# Mutating a helical minibinder against a Bacteroides DUF4377 protein

The target, a DUF4377 domain-containing protein from Bacteroides sp.: MKKKLFLLTVLGLFFTGCEKALEYDDISTITVASQKLEGLIFSCGINIKDKVYAIKKNEITTWSSFGHSINGFDYQEGNEYVIRIGTKNHYDPSMGDPSWDEYHLIEVISQTPKDSDGLPENFIPSWWEEKK

The starting design, a 92-residue minibinder: SVALLEAAAEEVREIVKNDPEKQEQLDDLTEIARDILEAGEELTIAELKQEVVLRYYKKFPEELKNQTYNKKAKSVLRQLVGKLKAALKAAQ

Backbone model:
Amino acid sequence: MKKKLFLLTVLGLFFTGCEKALEYDDISTITVASQKLEGLIFSCGINIKDKVYAIKKNEITTWSSFGHSINGFDYQEGNEYVIRIGTKNHYDPSMGDPSWDEYHLIEVISQTPKDSDGLPENFIPSWWEEKK
Amino acid sequence: SVALLEAAAEEVREIVKNDPEKQEQLDDLTEIARDILEAGEELTIAELKQEVVLRYYKKFPEELKNQTYNKKAKSVLRQLVGKLKAALKAAQ
């Protein structure tokens, strides 16, 4: 019983350290560029132009638009980041568009003062025209 | 008209009475819609909705990227527009 109690105690300490990992539906590592770019955010059926993150996810080598907040991330322009984020999936069938995700910072793996290479000018498609 | 908007807003208030954030969103969306209608603009319902959304995120720019907040706002706006459409049809 002493060995089982010791394992339970160690597991309890380890479990408290892993609560963030169990809290999320997905955990991923992304690279975040040193500057935000203009892009489109689709909200309430409307495309709205605003500054968005430029990210690289997994083995993708090109920058893509990420027009979502990352809770707990204190982003400072002029730095290229590698961060671990958690995704919480939400589902509410009483809503017309019932699925969405929330993104949360788990840790900053690295923060490097530099200008990111290979950034496009913006993420605005050529077909889009700003409305008043 | 503004009277029909206020009636629609009161119907939506009953639907969202148990969610304080949706109640605040309803108040803000209704206020913006009221301001547009009081200015005398001749807008379709679709144009009114678009102008309300644009003004809403000018007022709350930090929320534009808040995914949960935006899903709630979309639900509230959908209800408000739906009730307003029904009220306009009944008034014809």

The site lay mostly on the target's strands and nearby loops. Binder helix 3 rested on the target's Cys44, Ile46 and Ile48, helix 4 reached Ile41, Asp50 and Ser69, and helix 5 ran past His68, Asp97, Trp100 and Glu102. All structures and outcomes here came from prediction rather than measurement, and real binding may differ.

Each round mutated the current lead, meaning the best design up to that point.

## Round 1: L64F and K71E

The L64F/K71E variant was expected to bind more weakly than the starting design. In helix 4, Leu64 had packed against the target's Ile41, Ile48 and Asp50, while Lys71 in helix 5 had formed a salt bridge with its Asp97. The variant could not be placed reliably. A bulkier ring or the reversed charge might have been responsible, but the pairing left that open.

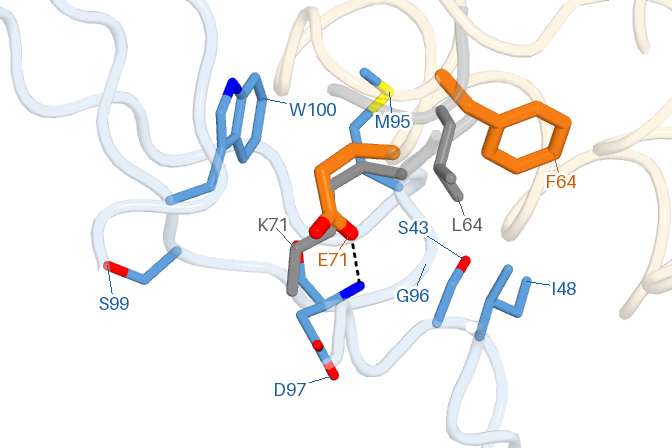
L64F and K71E near the target's Ile48, Asp97 and Trp100, with old side chains gray, new ones orange and target residues blue. Each close-up shows one of several predicted models, with close polar atoms joined by dashes; the text follows the consensus of the predictions, so the two can differ.

## Round 2: E51L and K74P

According to the model, E51L with K74P likely diminished binding. Glu51 in helix 3 had no lasting contact, whereas Lys74 in helix 5 had touched the target's Cys44 and paired with its Asp97. No dependable complex emerged. Proline lacks the amide hydrogen a helix needs, so distortion of helix 5 was a plausible cause.

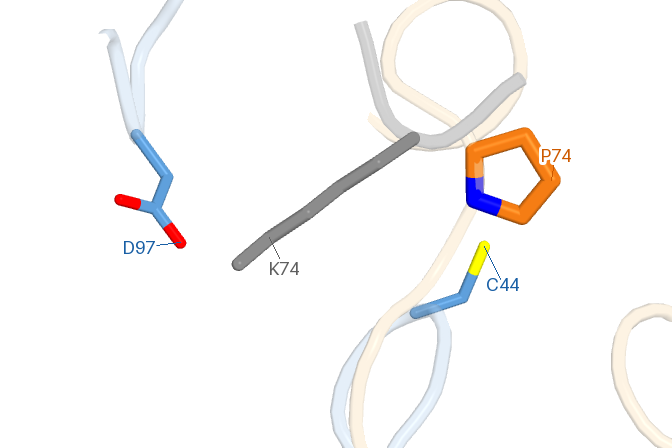
K74P, overlaid on the lead's pose, with the target's Cys44 and Asp97.

## Round 3: K49S and N70E

With K49S and N70E, the predicted association deteriorated. Lys49 in helix 3 had only grazed the target's Cys44, and Asn70 in helix 5 had brushed its Ser43 and Cys44. The variant's placement was uncertain, and such faint contacts did little to explain the loss.

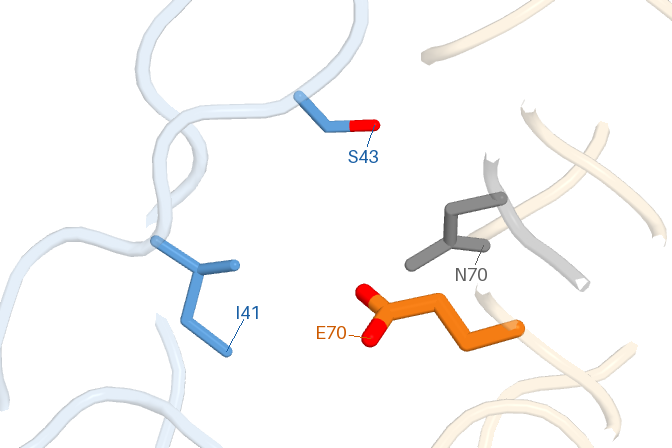
N70E with the target's Ile41 and Ser43.

## Round 4: V53Y and K71D

The modelled interaction suffered with V53Y and K71D. Val53 in helix 3 had nestled against the target's Cys44 and Ile46, where tyrosine may have been too large. Aspartate at binder position 71 also gave up the charge that complemented the target's Asp97. Without a trustworthy pose, neither explanation could be checked.

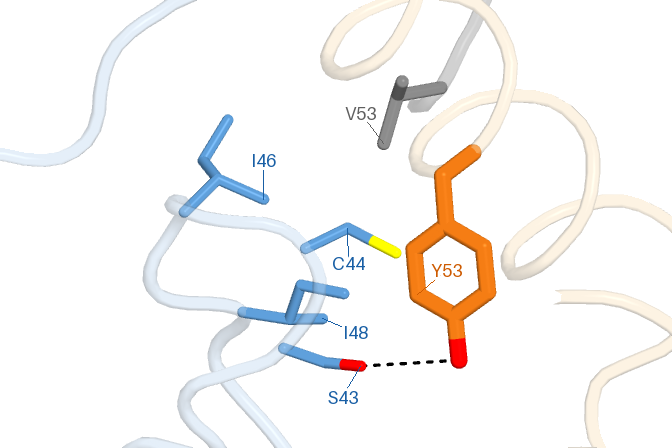
V53Y with the target's Ser43, Cys44, Ile46 and Ile48.

## Round 5: L64R and R78Y

When L64R and R78Y were introduced, predicted binding declined. Arg78 in helix 5 had merely skimmed the target's Gly96 and Asp97, and the variant found no clear position. Like phenylalanine earlier, arginine may have fitted poorly where leucine had met the target's Ile41 and Ile48, though neither was tested alone.

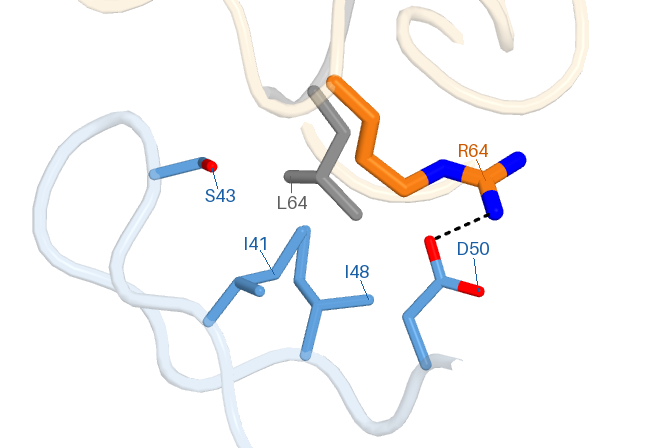
L64R with the target's Ile41, Ser43, Ile48 and Asp50.

## Round 6: V53M and T68N

The V53M/T68N variant was expected to bind less well than the current lead. Thr68 in helix 5 had hydrogen-bonded to the target's Trp100 and Glu102, and asparagine, though polar, offers different geometry. Methionine, like tyrosine, exceeded the compact valine at binder position 53. The docking was too uncertain to show which mattered.

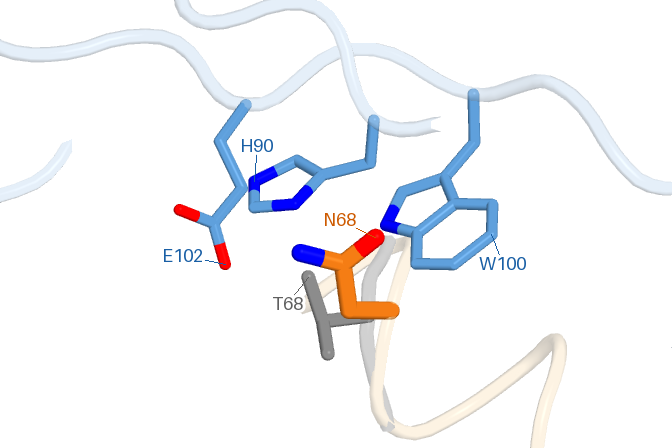
T68N, overlaid on the lead's pose, with the target's His90, Trp100 and Glu102.

## Round 7: E51R and L54I

The model suggested that E51R with L54I diminished binding. Both sat in helix 3, where Glu51 had no regular partner and Leu54 lightly touched the target's Ile46. The complex was poorly defined, and the old contacts offered no clear reason.

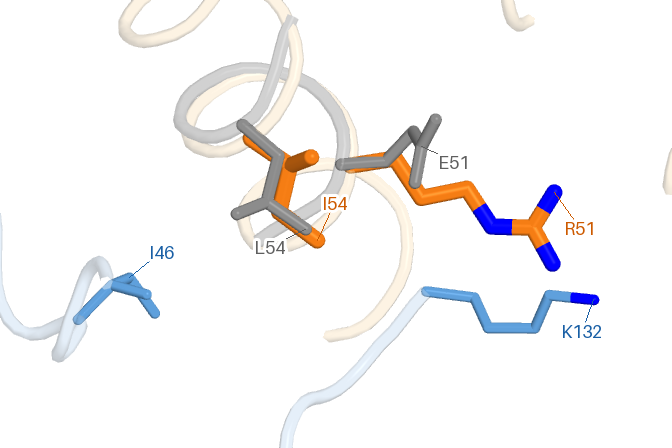
E51R and L54I, overlaid on the lead's pose, with the target's Ile46 and Lys132.

## Round 8: A73K

With A73K, the computed association worsened. Ala73 in helix 5 had sat at the edge of contact with the target's Cys44, and the lysine variant had no convincing binding mode. As a lone mutation, it suggested that this spot had little room for a long, charged side chain.

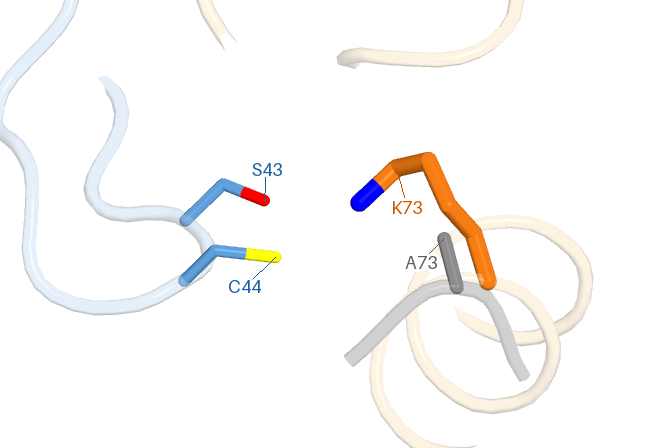
A73K with the target's Ser43 and Cys44.

## Round 9: E51T

The predicted interaction benefited from E51T, and this variant became the current lead. Neither glutamate nor threonine at this helix 3 position held a steady contact with the target, so the contacts did not explain the gain. Leucine and arginine had fared worse here, but each alongside another mutation.

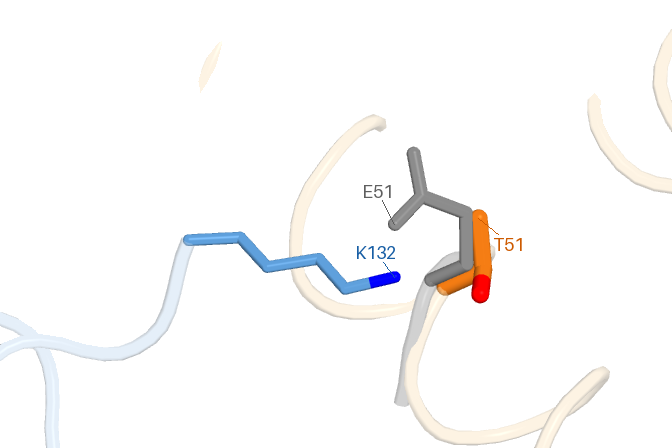
E51T with the target's Lys132.

## Round 10: K49E and K71E

When K49E and K71E were introduced, predicted binding held steady, and the current lead was kept. Binder position 49 lost its faint touch on the target's Cys44. Glu71 gave up the salt bridge and sat near the like charge of the target's Asp97, yet packed against Met95, Asp97 and Trp100 and hydrogen-bonded to the backbone of Gly96 and Asp97.

The binder's Asn70, Lys72 and Lys74 also gained contacts, which may have compensated. The salt bridge was apparently dispensable in this setting, so charge reversal was not a sufficient account of rounds 1 and 4.

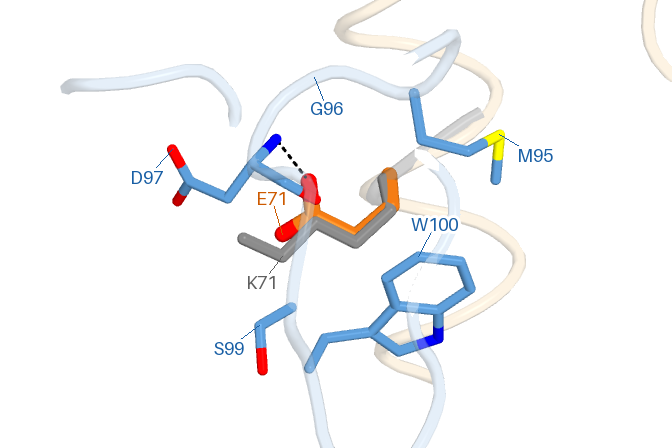
K71E with the target's Met95, Gly96, Asp97, Ser99 and Trp100.

## Round 11: K65P and N66F

The K65P/N66F variant was expected to bind far more weakly than the current lead. Lys65 in helix 4 had packed on the target's Ile41, formed a salt bridge with Asp50 and hydrogen-bonded through its backbone to Ser69. Asn66, in the binder's adjoining loop, had been peripheral. No credible pose remained, perhaps because proline removed the charge and constrained the backbone.

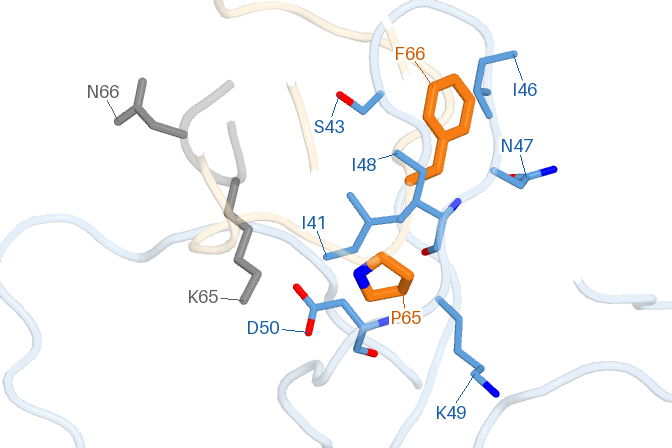
K65P and N66F, overlaid on the lead's pose, with the target's Ile41, Ile48 and Asp50.

## Round 12: K74N

By the model's account, K74N likely had no effect on binding, and it was not carried forward. Asn74 kept the packing against the target's Cys44 but lost the salt bridge to Asp97, while the binder's Thr68 gained packing on the target's Trp100. That bridge seemed to contribute little, which fitted a backbone explanation for the proline result.

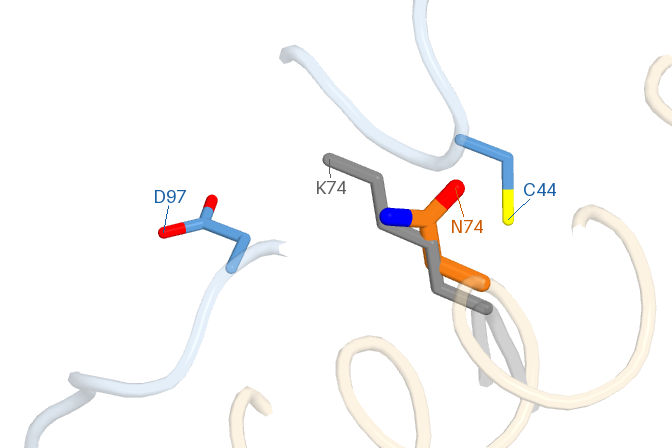
K74N with the target's Cys44 and Asp97.

## Round 13: N70D and K74S

With N70D and K74S, the modelled association improved, and both entered the current lead. Asp70 kept the hydrogen bond that Asn70 had by then formed with the target's Ser43. Ser74 dropped the salt bridge and only brushed the target's Ser43 and Cys44.

Elsewhere, the binder's Lys49 and Leu77 gained packing on the target's Cys44, and Leu54 on its Ile46, while Tyr57 lost packing on its Ser43. The helices may have settled more snugly, though neither mutation could be credited alone.

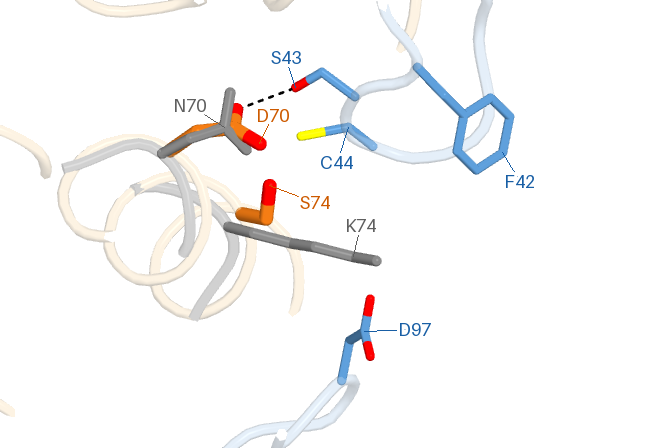
N70D and K74S with the target's Phe42, Ser43, Cys44 and Asp97.

## Round 14: T68I and D70Q

The computed interaction suffered badly with T68I and D70Q. Ile68 still packed on the target's Trp100 but, lacking a hydroxyl, lost the hydrogen bonds to Trp100 and Glu102. The longer Gln70 traded the hydrogen bond with the target's Ser43 for one to the Cys44 backbone.

The binder's Tyr57 gained contact with the target's Asp50, but Leu54 and Leu64 came away from the target's isoleucines. Altered polar anchors may thus have shifted the hydrophobic packing.

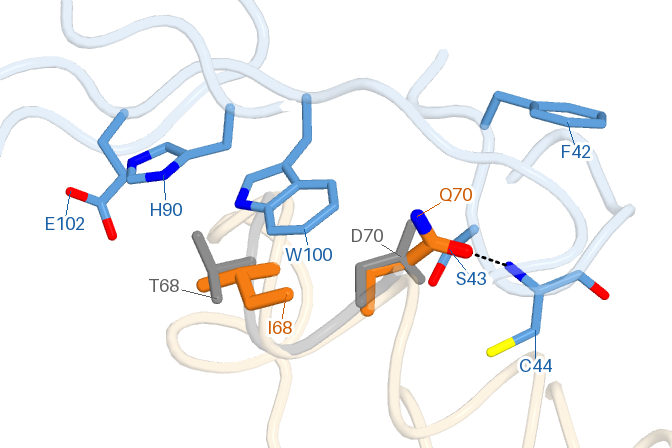
T68I and D70Q with the target's Ser43, Cys44, Trp100 and Glu102.

## Round 15: K65Y and K71E

When K65Y and K71E were introduced, predicted binding fell sharply. No reliable complex was obtained. K71E had been tolerated in round 10, albeit in another background, so suspicion fell on binder position 65. Tyrosine, like proline, could not reproduce lysine's salt bridge with the target's Asp50.

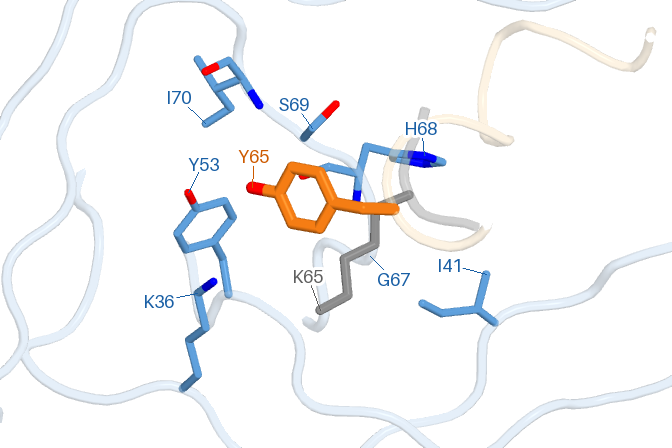
K65Y, overlaid on the lead's pose, with the target's Lys36, Ile41, His68 and Ser69.

## Round 16: Q50W and D70T

The Q50W/D70T variant was expected to bind much more weakly than the current lead. Gln50 in helix 3 had lain against the target's Ile46 and Lys131, and the binder's Asp70 had bonded to the target's Ser43. The variant's orientation was unresolved. Tryptophan may have crowded the site, or threonine may have missed the hydrogen bond.

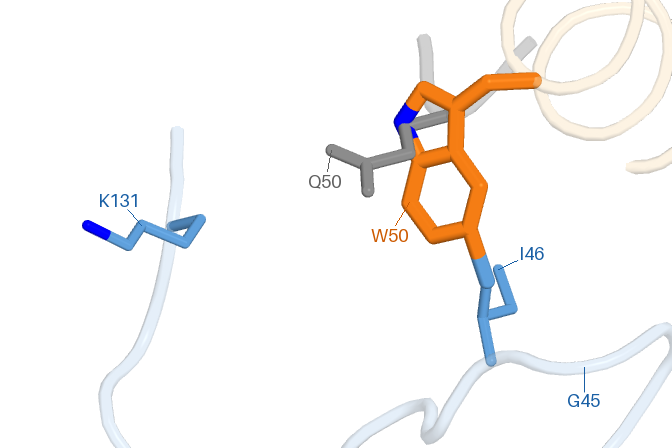
Q50W with the target's Gly45, Ile46 and Lys131.

## Round 17: A46K and Q67P

The model indicated that A46K with Q67P greatly enhanced binding, and both were kept. Binder position 46, in helix 3, had no steady contact before or after. Gln67 had hydrogen-bonded to the target's His68 and Asp101 backbone, whereas Pro67 simply packed against both residues. The binder's Lys71 gained contacts with the target's Met95 and Asp97 backbone, while Arg78 left the target's Gly96.

Proline suits the first turn of a helix and may have steadied the start of helix 5, but its effect was not separated from that of A46K.

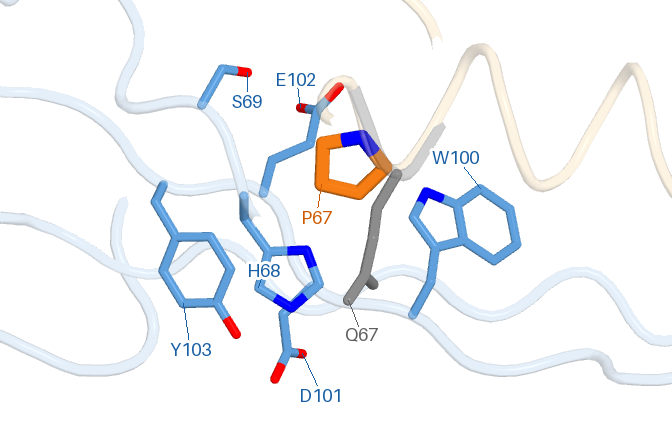
Q67P with the target's His68, Trp100, Asp101 and Glu102.

## The final design

The best design overall carried A46K, E51T, Q67P, N70D and K74S: SVALLEAAAEEVREIVKNDPEKQEQLDDLTEIARDILEAGEELTIKELKQTVVLRYYKKFPEELKNPTYDKKASSVLRQLVGKLKAALKAAQ

Its interface was modelled with confidence, and it was predicted to bind far better than the starting design.

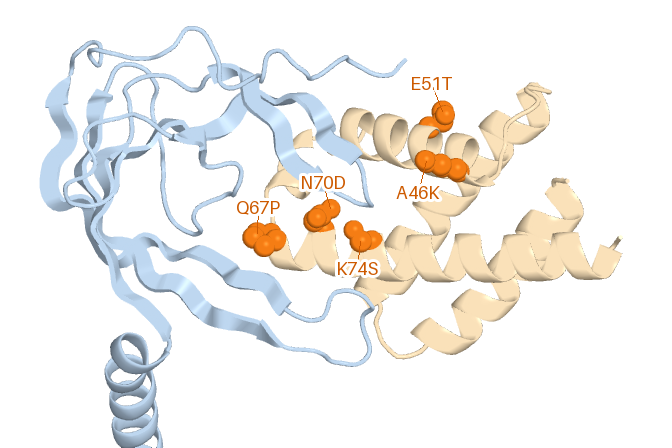
The final complex, with the target pale blue, the binder pale orange and the mutated side chains as orange spheres.

## What this target wants from a binder

The predictions favored modest aliphatic side chains on the target's Ile41, Cys44, Ile46 and Ile48, supplied by the binder's Val53, Leu54, Leu64 and Leu77 and flanked by Gln50 and Tyr57. They also favored three polar anchors on the binder: Lys65 for the target's Asp50 and Ser69, Thr68 for its Trp100 and Glu102, and aspartate or asparagine at 70 for its Ser43.

The best model had proline at binder position 67 against the target's His68, and a small serine at 74. Threonine was favored at 51 for reasons the contacts did not reveal. The binder's Lys71 packed on the target's Met95 and Trp100, but salt bridges to Asp97 appeared negotiable.

The predictions argued against larger residues at binder positions 50, 53, 64 and 73, replacing Lys65 or Thr68, glutamate, glutamine or threonine at 70, and proline at 74. Of these warnings, only A73K rested on a single mutation, so the others remained inferences from pairs.